# Sequence Changes in a 70-Residue Minibinder for the Methyltransferase Subunit CbiT

## Target, site and starting design

The target is CbiT, the decarboxylating subunit of precorrin-6Y C5,15-methyltransferase, from Eubacteriales; the sequence used may be one domain of it. CbiT enzymes take part in the biosynthesis of cobalamin (vitamin B12).

Target sequence: MKWFKDEDFIRGEVPMTKFIKRNAIVSLLDVSEDDKVLEIGTGTGSVTCQMAVICKEVTTIERNDEAIEVAKKNFEKFGLNNVMLIKGKAPEGMDGADFNKVYIGGSGKNLESIMDKLDEKNNFTVIASFIIFENAYEFKDLLKKRNYKNIDTYMINVSRAEKLEMMIAENPVIIVRGEKND

The site on the target combines several kinds of surface. The strand residues V83, M84, L85 and I86 are nonpolar, and K87 follows them with a positive charge. Helix residues I68, K72 and F75 add more greasy surface and another lysine. The loop residues N81 and N82 are polar, while E57, D95 and D98 carry negative charge.

The starting binder is a minibinder of 70 residues.

Starting design: NKERGFTPEAQAAFHAILDEYSVKDVSNEETYEELLGRLEELFEKYGVEIISFSDELQRRWVKRWLKRRQ

In silico complex, binder last:
Amino acid sequence: MKWFKDEDFIRGEVPMTKFIKRNAIVSLLDVSEDDKVLEIGTGTGSVTCQMAVICKEVTTIERNDEAIEVAKKNFEKFGLNNVMLIKGKAPEGMDGADFNKVYIGGSGKNLESIMDKLDEKNNFTVIASFIIFENAYEFKDLLKKRNYKNIDTYMINVSRAEKLEMMIAENPVIIVRGEKND
Amino acid sequence: NKERGFTPEAQAAFHAILDEYSVKDVSNEETYEELLGRLEELFEKYGVEIISFSDELQRRWVKRWLKRRQ
Repeated sequence: MKWFKDEDFIRGEVPMTKFIKRNAIVSLLDVSEDDKVLEIGTGTGSVTCQMAVICKEVTTIERNDEAIEVAKKNFEKFGLNNVMLIKGKAPEGMDGADFNKVYIGGSGKNLESIMDKLDEKNNFTVIASFIIFENAYEFKDLLKKRNYKNIDTYMINVSRAEKLEMMIAENPVIIVRGEKND
Repeated sequence: NKERGFTPEAQAAFHAILDEYSVKDVSNEETYEELLGRLEELFEKYGVEIISFSDELQRRWVKRWLKRRQ
């Protein structure tokens, strides 16, 4: 099987992007074997791992020490040799990264400065995930103002049957994707 | 001295090392190993964490860093 299961990952106390949302992000970003991916917000590394087994290389940036330690364990567990993990806060940690695909999993309050750094390049696809509508709107507005193309917005809601067949909902995620051409 | 990571001071030291080696031939293995040693010392001194899970990937990143200083 080419898709990691949630139970394959070491988690600790670090939030993890789960199976359906993880694979939706990867598929909507259209990750392929020749891609170089920049990820902002490594977390447990679950999305990182899924991209890394497909693409050429992943650069991933994380500022939280516990998340870094968990992600390191996951990358080592799966023998990934095409991941560069940088402790830091975007955009400062983005120097030297090469990419044509970008996933923003956590931007903090730096979204505009992240976009300024990304705009130093052309010819890439960017996708971001949000739990707060205002932040998703801000990102979408930044894409429009900066002349990104093919801007799409998704809301992903996942519910699973648990004990007694009760449906338990995960928190929704808002996904915004755009392309910078030329 | 508890301020660690890629602080402005660490960035300045990092760039100074890169500038020094940007005019050298890093395809020479001894020169490359010398640069790596310098970077490792800097990263240890400032608590910078840049973790490569492959020697090939690490070499590509070093080349990219040097090119951007030119």

Its predicted placement on the target is not reliable, so its contacts cannot be read with any trust. Structures and binding changes alike are computed, taken from a structure prediction model's own rating of each interface, and nothing here is measured. Each mutant is compared with the current lead, which at the outset is the starting design.

## Q11I with E49F

This double mutant places isoleucine at position 11, in the binder's first helix, and phenylalanine at position 49, in a loop. It is expected to be a weaker binder than the current lead, which stays in place. Both swaps replace a polar or charged side chain with a nonpolar one. Neither the lead nor the mutant has a dependable pose, so no contact explains the drop, and the two swaps cannot be separated.

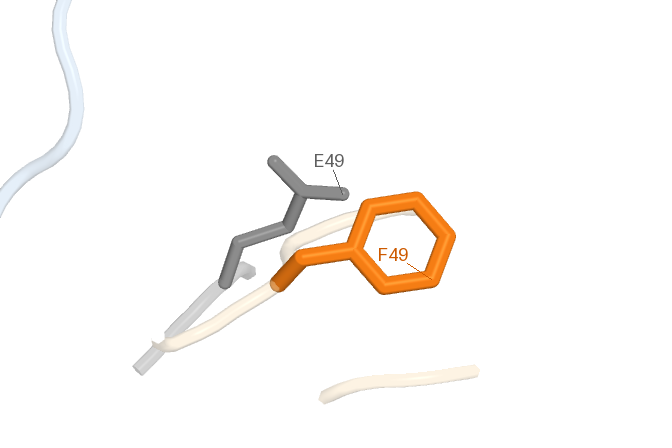
Close-up of E49F, with the old binder laid onto the new pose, the old side chain in gray and the new one in orange; no target residue (these would be blue) is close enough to be drawn. The close-ups each come from a single predicted structure, whose polar contacts are dashed; a bond that most other predictions lack is treated as absent in the text.

## I51L with F53Q

Here I51, in the binder's first strand, becomes leucine, and F53, in the loop after it, becomes glutamine. The pair is predicted to bind more weakly, and the lead is unchanged. I51L is a mild change between nonpolar side chains of equal size, whereas F53Q trades an aromatic ring for a polar chain. It is tempting to blame the second, but without a trustworthy pose or a single mutant, that remains a guess.

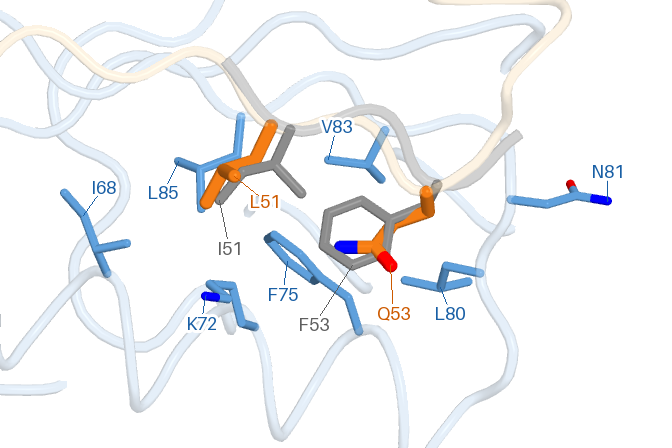
Close-up of F53Q and I51L, with target residues I68, K72, F75, L80, N81, V83 and L85.

## R68Q

R68 lies near the end of the binder's fourth helix, and this swap removes its positive charge while keeping a long polar side chain. Predicted affinity stays about the same, so the mutant is not carried forward. The charge at this position appears to matter little, at least in this background. The pose is too uncertain to say what either side chain touches.

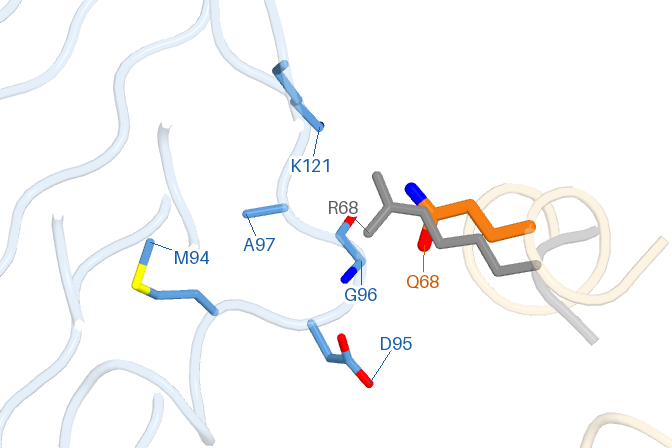
Close-up of R68Q, with target residues M94, D95, G96, A97 and K121.

## R64A

R64 sits one helical turn before R68, and alanine cuts it back to a single methyl group. The mutant underperforms the lead in silico and is set aside. Because this is a lone swap, the loss belongs to position 64. Arginine's charge and length may both be useful near a surface with acidic residues, though no reliable contact is available to confirm it.

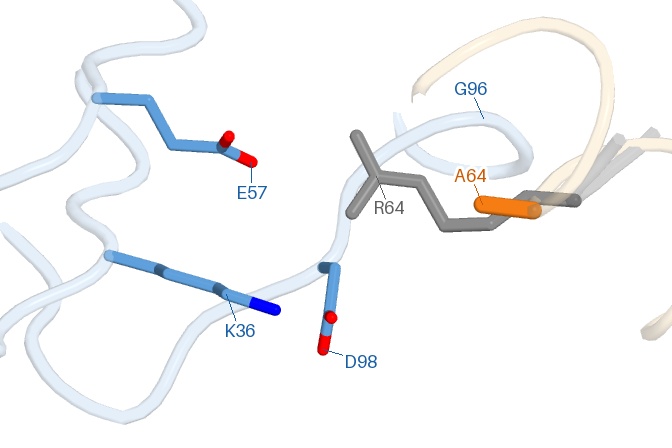
Close-up of R64A, with target residues K36, E57, G96 and D98.

## R60Y with R64N

Two arginines of the fourth helix change together: R60 to tyrosine and R64 to asparagine. Predicted affinity decreases, and the lead stays as it was. The mutant gives up two positive charges at once. The result agrees with that of R64A, since asparagine is also short and uncharged, but the share owed to R60Y is unknown. Again, there is no confident pose to consult.

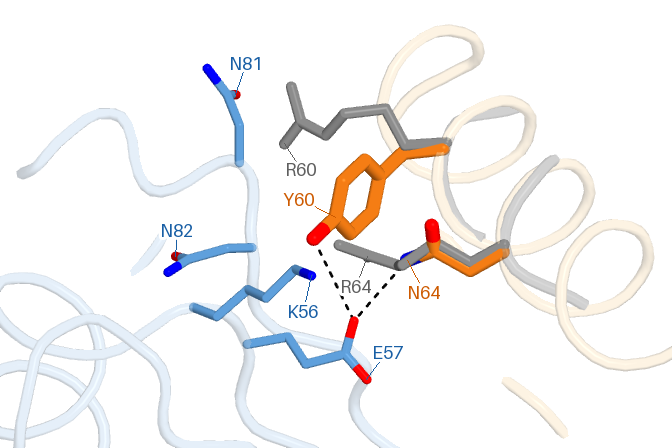
Close-up of R64N and R60Y, with the old binder laid onto the new pose and target residues K56, E57, N81 and N82.

## W61F with R68S

In this mutant, W61 in the fourth helix becomes phenylalanine, a smaller aromatic, and R68 becomes serine. The model expects binding roughly equal to that of the lead, which is kept. Serine is far shorter than arginine, so this is a second hint that position 68 is undemanding. W61F also looks tolerable here, although an unreliable pose could hide a cost that a settled interface would reveal.

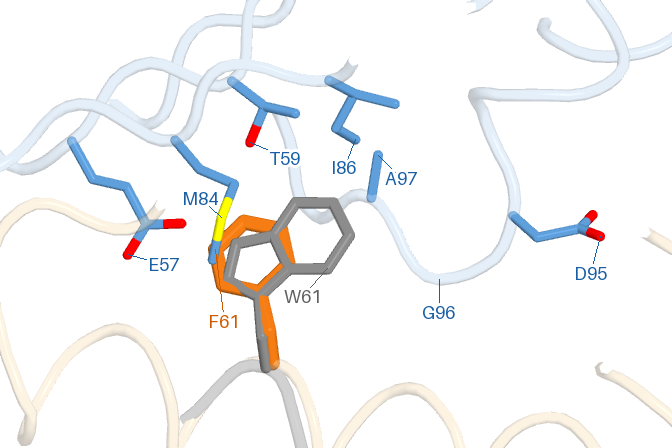
Close-up of W61F, with target residues E57, T59, M84, I86, D95, G96 and A97.

## S54H with W61F

W61F returns, now paired with histidine at S54, a loop position just before the fourth helix. This version is expected to be a weaker binder, and the lead does not change. Since W61F made no clear difference alongside R68S, the bulkier histidine is the likelier source of the loss. That is an inference across two different pairs, and no contacts are available to test it.

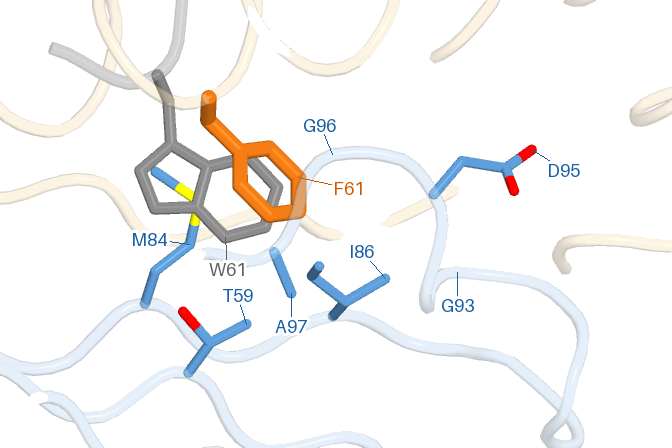
Close-up of W61F, with target residues T59, M84, I86, G93, D95, G96 and A97.

## S52P

S52 is in the binder's first strand, and the swap puts proline there. The mutant outperforms the lead in silico and becomes the new lead. It is also the first to have a contact that can be read with some confidence: P52 rests against the target's M84. Proline is less polar than serine, which probably suits a neighbor like methionine. What S52 did beforehand cannot be compared, because its pose was unreliable.

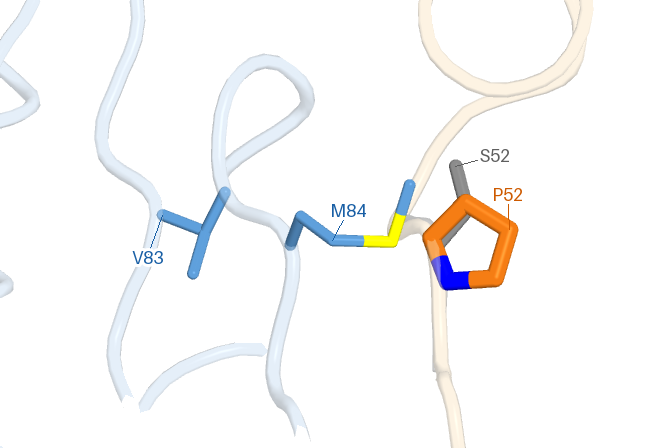
Close-up of S52P, with target residues V83 and M84.

## F53T with Q58M

Threonine replaces phenylalanine at loop position 53, and methionine replaces glutamine at position 58 in the fourth helix. Predicted affinity increases by a large margin, and the double mutant becomes the lead.

In the previous lead, F53 lies against the target's K72, F75, V83 and L85. T53 covers less, keeping F75 and V83 and adding N81, but its side chain also hydrogen-bonds to the backbone of N82 and V83. The backbone pairing between position 53 and V83 is present in both. M58 makes only light contact with M84, where Q58 had no steady partner, and I50 loses its contact with I86. Threonine's small, polar side chain plausibly suits this spot better than a large ring, though Q58M may contribute.

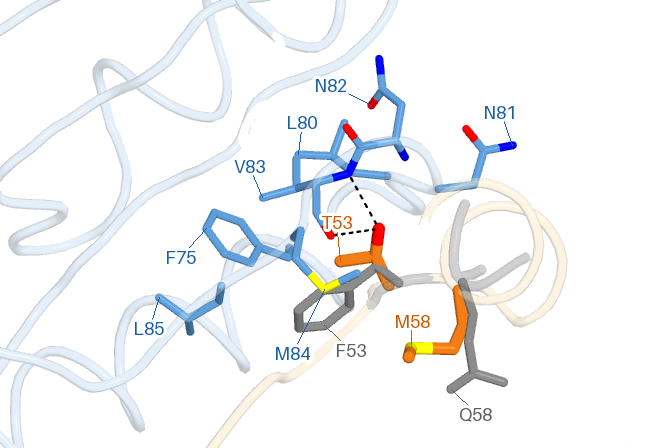
Close-up of F53T and Q58M, with target residues F75, L80, N81, N82, V83, M84 and L85.

## L57Y with R60P

Both swaps fall in the fourth helix: L57 becomes tyrosine and R60 becomes proline. The mutant is predicted to bind far more weakly, and the lead stands. In that lead, L57 nestles against the target's E57, N82, V83 and M84, while R60 forms a salt bridge with E57. With the swaps, the confident pose disappears altogether. Proline has no charge to offer E57 and is usually disruptive inside a helix, so it is a reasonable suspect, but tyrosine's part cannot be ruled out.

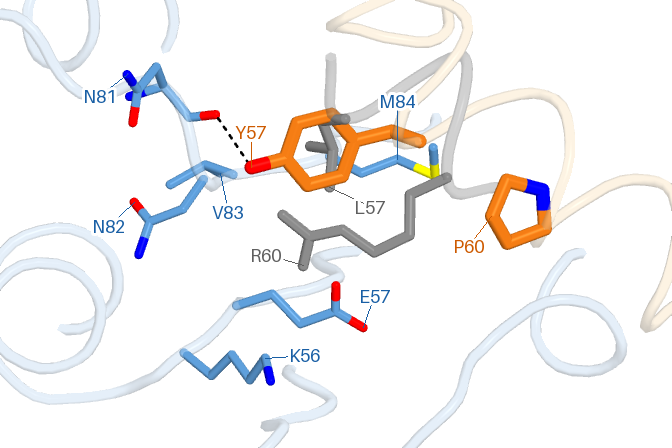
Close-up of L57Y and R60P, with target residues K56, E57, N81, N82, V83 and M84.

## I50L with I51M

Neighboring isoleucines in the binder's first strand become leucine and methionine. This mutant is expected to be a stronger binder, and it takes over as lead. Before the change, I50 touches M84, and I51 touches K72 and L85. Afterwards L50 meets I86 instead, while M51 keeps its earlier partners and also reaches I68, I86 and K87. The backbone hydrogen bond between position 51 and L85 persists, and W61 gives up its contact with I86. Methionine's long, flexible, nonpolar chain probably helps it cover this greasy patch, although the gain belongs to the pair.

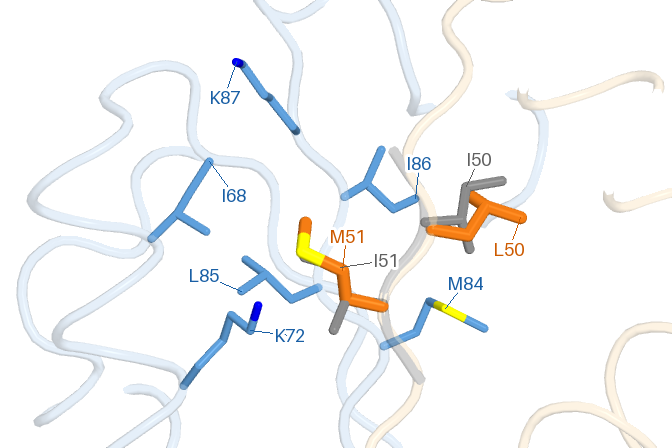
Close-up of I51M and I50L, with target residues I68, K72, M84, L85, I86 and K87.

## R4K with L57F

R4, in a loop near the start of the binder, becomes lysine, and L57 becomes phenylalanine. Predicted affinity decreases sharply, and the lead is retained. R4 only grazes the target's E92; K4 grazes P91 and S113 instead. F57 touches the same four target residues as L57 did. Elsewhere, W65 gains contact with G96, but W61 loses its hydrogen bond to E57. That lost bond may be part of the cost, yet this pair alone does not show which swap is responsible.

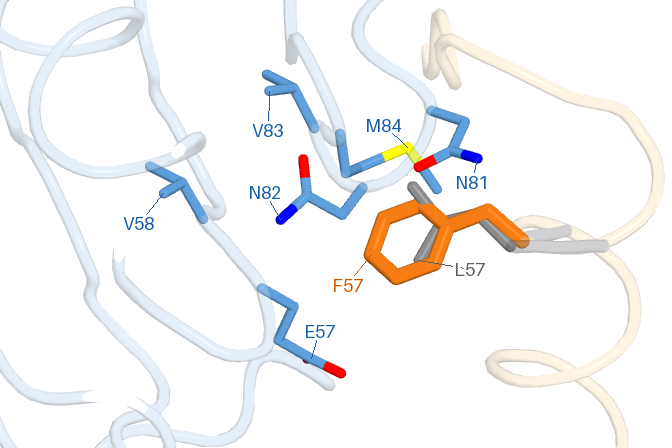
Close-up of L57F, with target residues E57, V58, N81, N82, V83 and M84.

## L57F

The same phenylalanine swap is now made alone. It too is predicted to bind far more weakly, so the lead remains. This isolates the problem: L57F is harmful without any help from position 4. F57 still lies against E57, N82, V83 and M84, but R60 loses its salt bridge with E57 and W61 its hydrogen bond to the same residue. The larger aromatic ring may unsettle these polar neighbors.

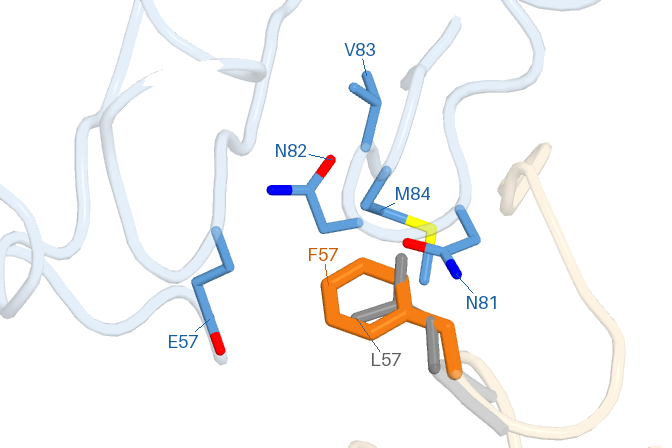
Close-up of L57F, with target residues E57, N81, N82, V83 and M84.

## E49K

At loop position 49, lysine reverses the charge of glutamate. The predicted affinity is practically unchanged, and the lead is kept. E49 pairs with the target's K87 through its backbone, and its side chain also lies against that lysine. K49 keeps the backbone bond but loses the side-chain contact, as might be expected between two positive charges. The backbone bond may therefore matter more here than the side chain.

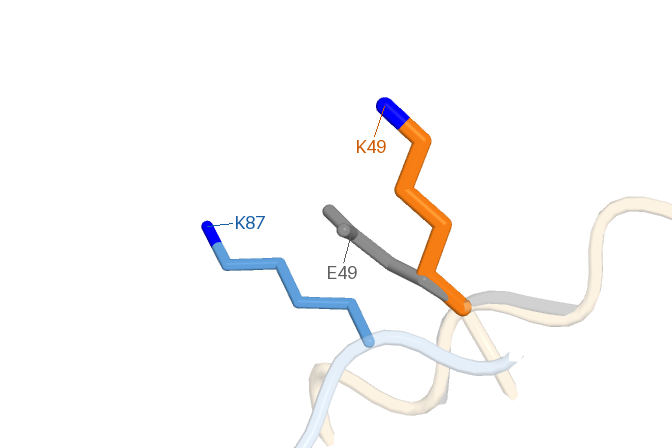
Close-up of E49K, with target residue K87.

## D55P with L57F

D55, at the beginning of the fourth helix, becomes proline, accompanied by phenylalanine at position 57. The double mutant underperforms in silico, and the lead holds. Position 55 has no steady target contact before or after. F57 adds V58 to its usual neighbors, W65 gains D95 and G96, and the R68 side chain bonds to the backbone of D95. Against this, W61 loses its hydrogen bond to E57 and its contact with T59. New contacts at the helix's far end evidently do not make up for the loss.

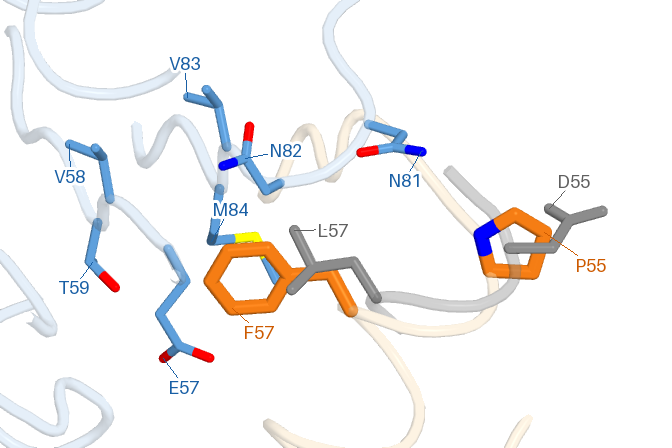
Close-up of L57F and D55P, with target residues E57, V58, T59, N81, N82, V83 and M84.

## L57F with W61F

Two fourth-helix positions become phenylalanine together. The mutant is expected to be a much weaker binder, and the lead is not replaced. W61 had hydrogen-bonded to E57 and rested on T59, M84 and G96. F61 keeps those three neighbors and adds A97, but phenylalanine has no polar group with which to replace the bond. W65 and R68 gain contacts, whereas E49 loses K87 and M51 loses I86. L57F alone is already predicted to be very costly, so any extra penalty from W61F is unclear.

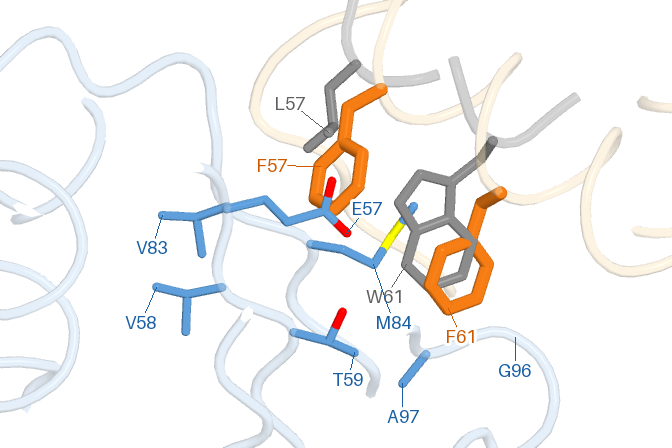
Close-up of L57F and W61F, with target residues E57, V58, T59, V83, M84, G96 and A97.

## L57M

Methionine, nonpolar like leucine but longer and unbranched, is tried alone at position 57. It is predicted to bind more weakly, and the lead persists. M57 touches E57, N82, V83 and M84, exactly as L57 does, so the contacts do not account for the loss. The pocket may simply favor leucine's compact shape.

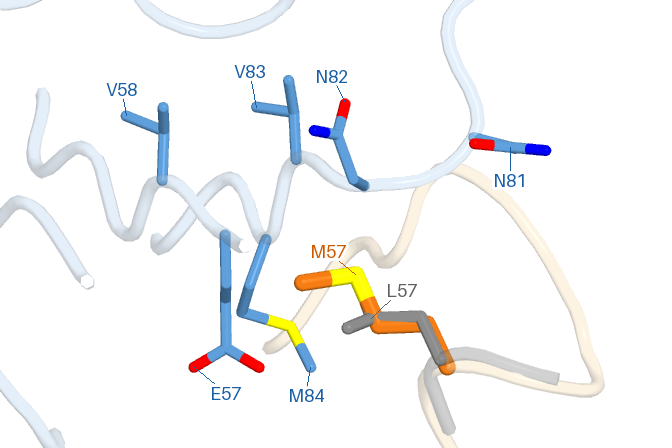
Close-up of L57M, with target residues E57, V58, N81, N82, V83 and M84.

## R4N with T53W

Asparagine replaces R4, and tryptophan replaces T53. Predicted affinity falls steeply, leaving the lead in place. N4 loses the faint contact with E92. W53 spreads over K72, F75, N81 and L85 and keeps the backbone pairing with V83, but the threonine side chain's bonds to the backbone of N82 and V83 are gone. M51 also loses I86 and K87, and W61 its bond to E57. Tryptophan is probably too large for this position, though R4N was changed as well.

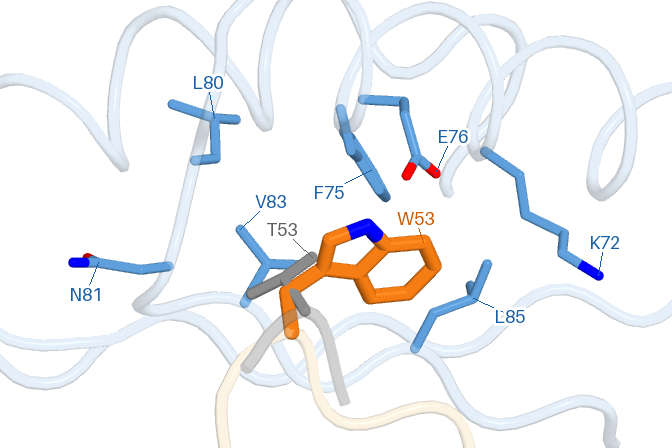
Close-up of T53W, with target residues K72, F75, E76, L80, N81, V83 and L85.

## Overall best design

The best design overall is the lead established by I50L with I51M. It carries five changes from the start: I50L, I51M, S52P, F53T and Q58M. It is predicted to bind far more tightly than the starting design, and its modelled interface is confident.

Best design: NKERGFTPEAQAAFHAILDEYSVKDVSNEETYEELLGRLEELFEKYGVELMPTSDELMRRWVKRWLKRRQ

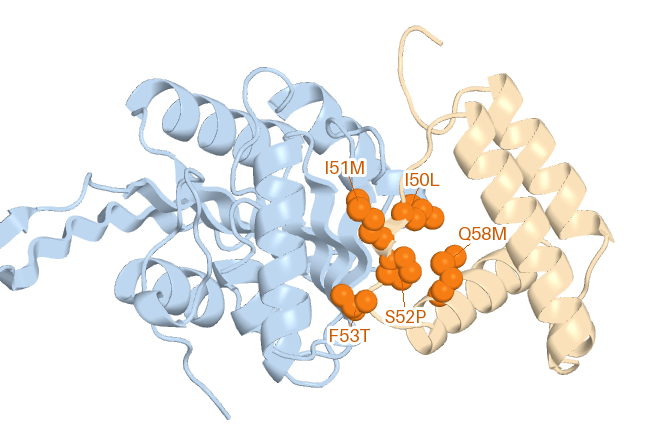
The whole final complex, with the target in pale blue, the binder in pale orange, and the side chains that differ from the start as orange spheres.

## What this target wants from a binder

The predictions favor a binder that pairs a strand with the target's V83–K87 stretch and lays a helix beside it. In the best design, positions 49, 51 and 53 bond backbone to backbone with K87, L85 and V83.

Along the strand, nonpolar side chains are favored: leucine at 50 against I86, methionine at 51 across I68, K72, L85, I86 and K87, and proline at 52 against M84. The first two were improved together, so their separate worth is unknown. Position 49 tolerates either charge, while phenylalanine there was tried only in a losing pair.

At 53, a small side chain that can hydrogen-bond looks best. Threonine was part of a large predicted gain; glutamine and tryptophan appeared only in losing pairs. S54 bonds to the backbone of N81 in the best design, and histidine there came with a loss.

On the helix, leucine at 57 is the clearest requirement, since phenylalanine and methionine each weaken predicted binding on their own. Positive charge suits the acidic side of the site: R60 pairs with E57, and R64 with E57 and D98, even with the target's K36 nearby. Shortening R64 to alanine is predicted to hurt. W61 offers both a broad surface and a hydrogen bond to E57, but the evidence against phenylalanine there is mixed. R68 seems replaceable, and the role of R4 is unresolved.

What to avoid, then, is extra bulk at 57, probably also at 53, and the loss of charge at 64. Proline at 60 is a likely hazard too, though it was tested only beside another swap. More contacts do not guarantee a better prediction: several mutants gained new ones and still fell behind.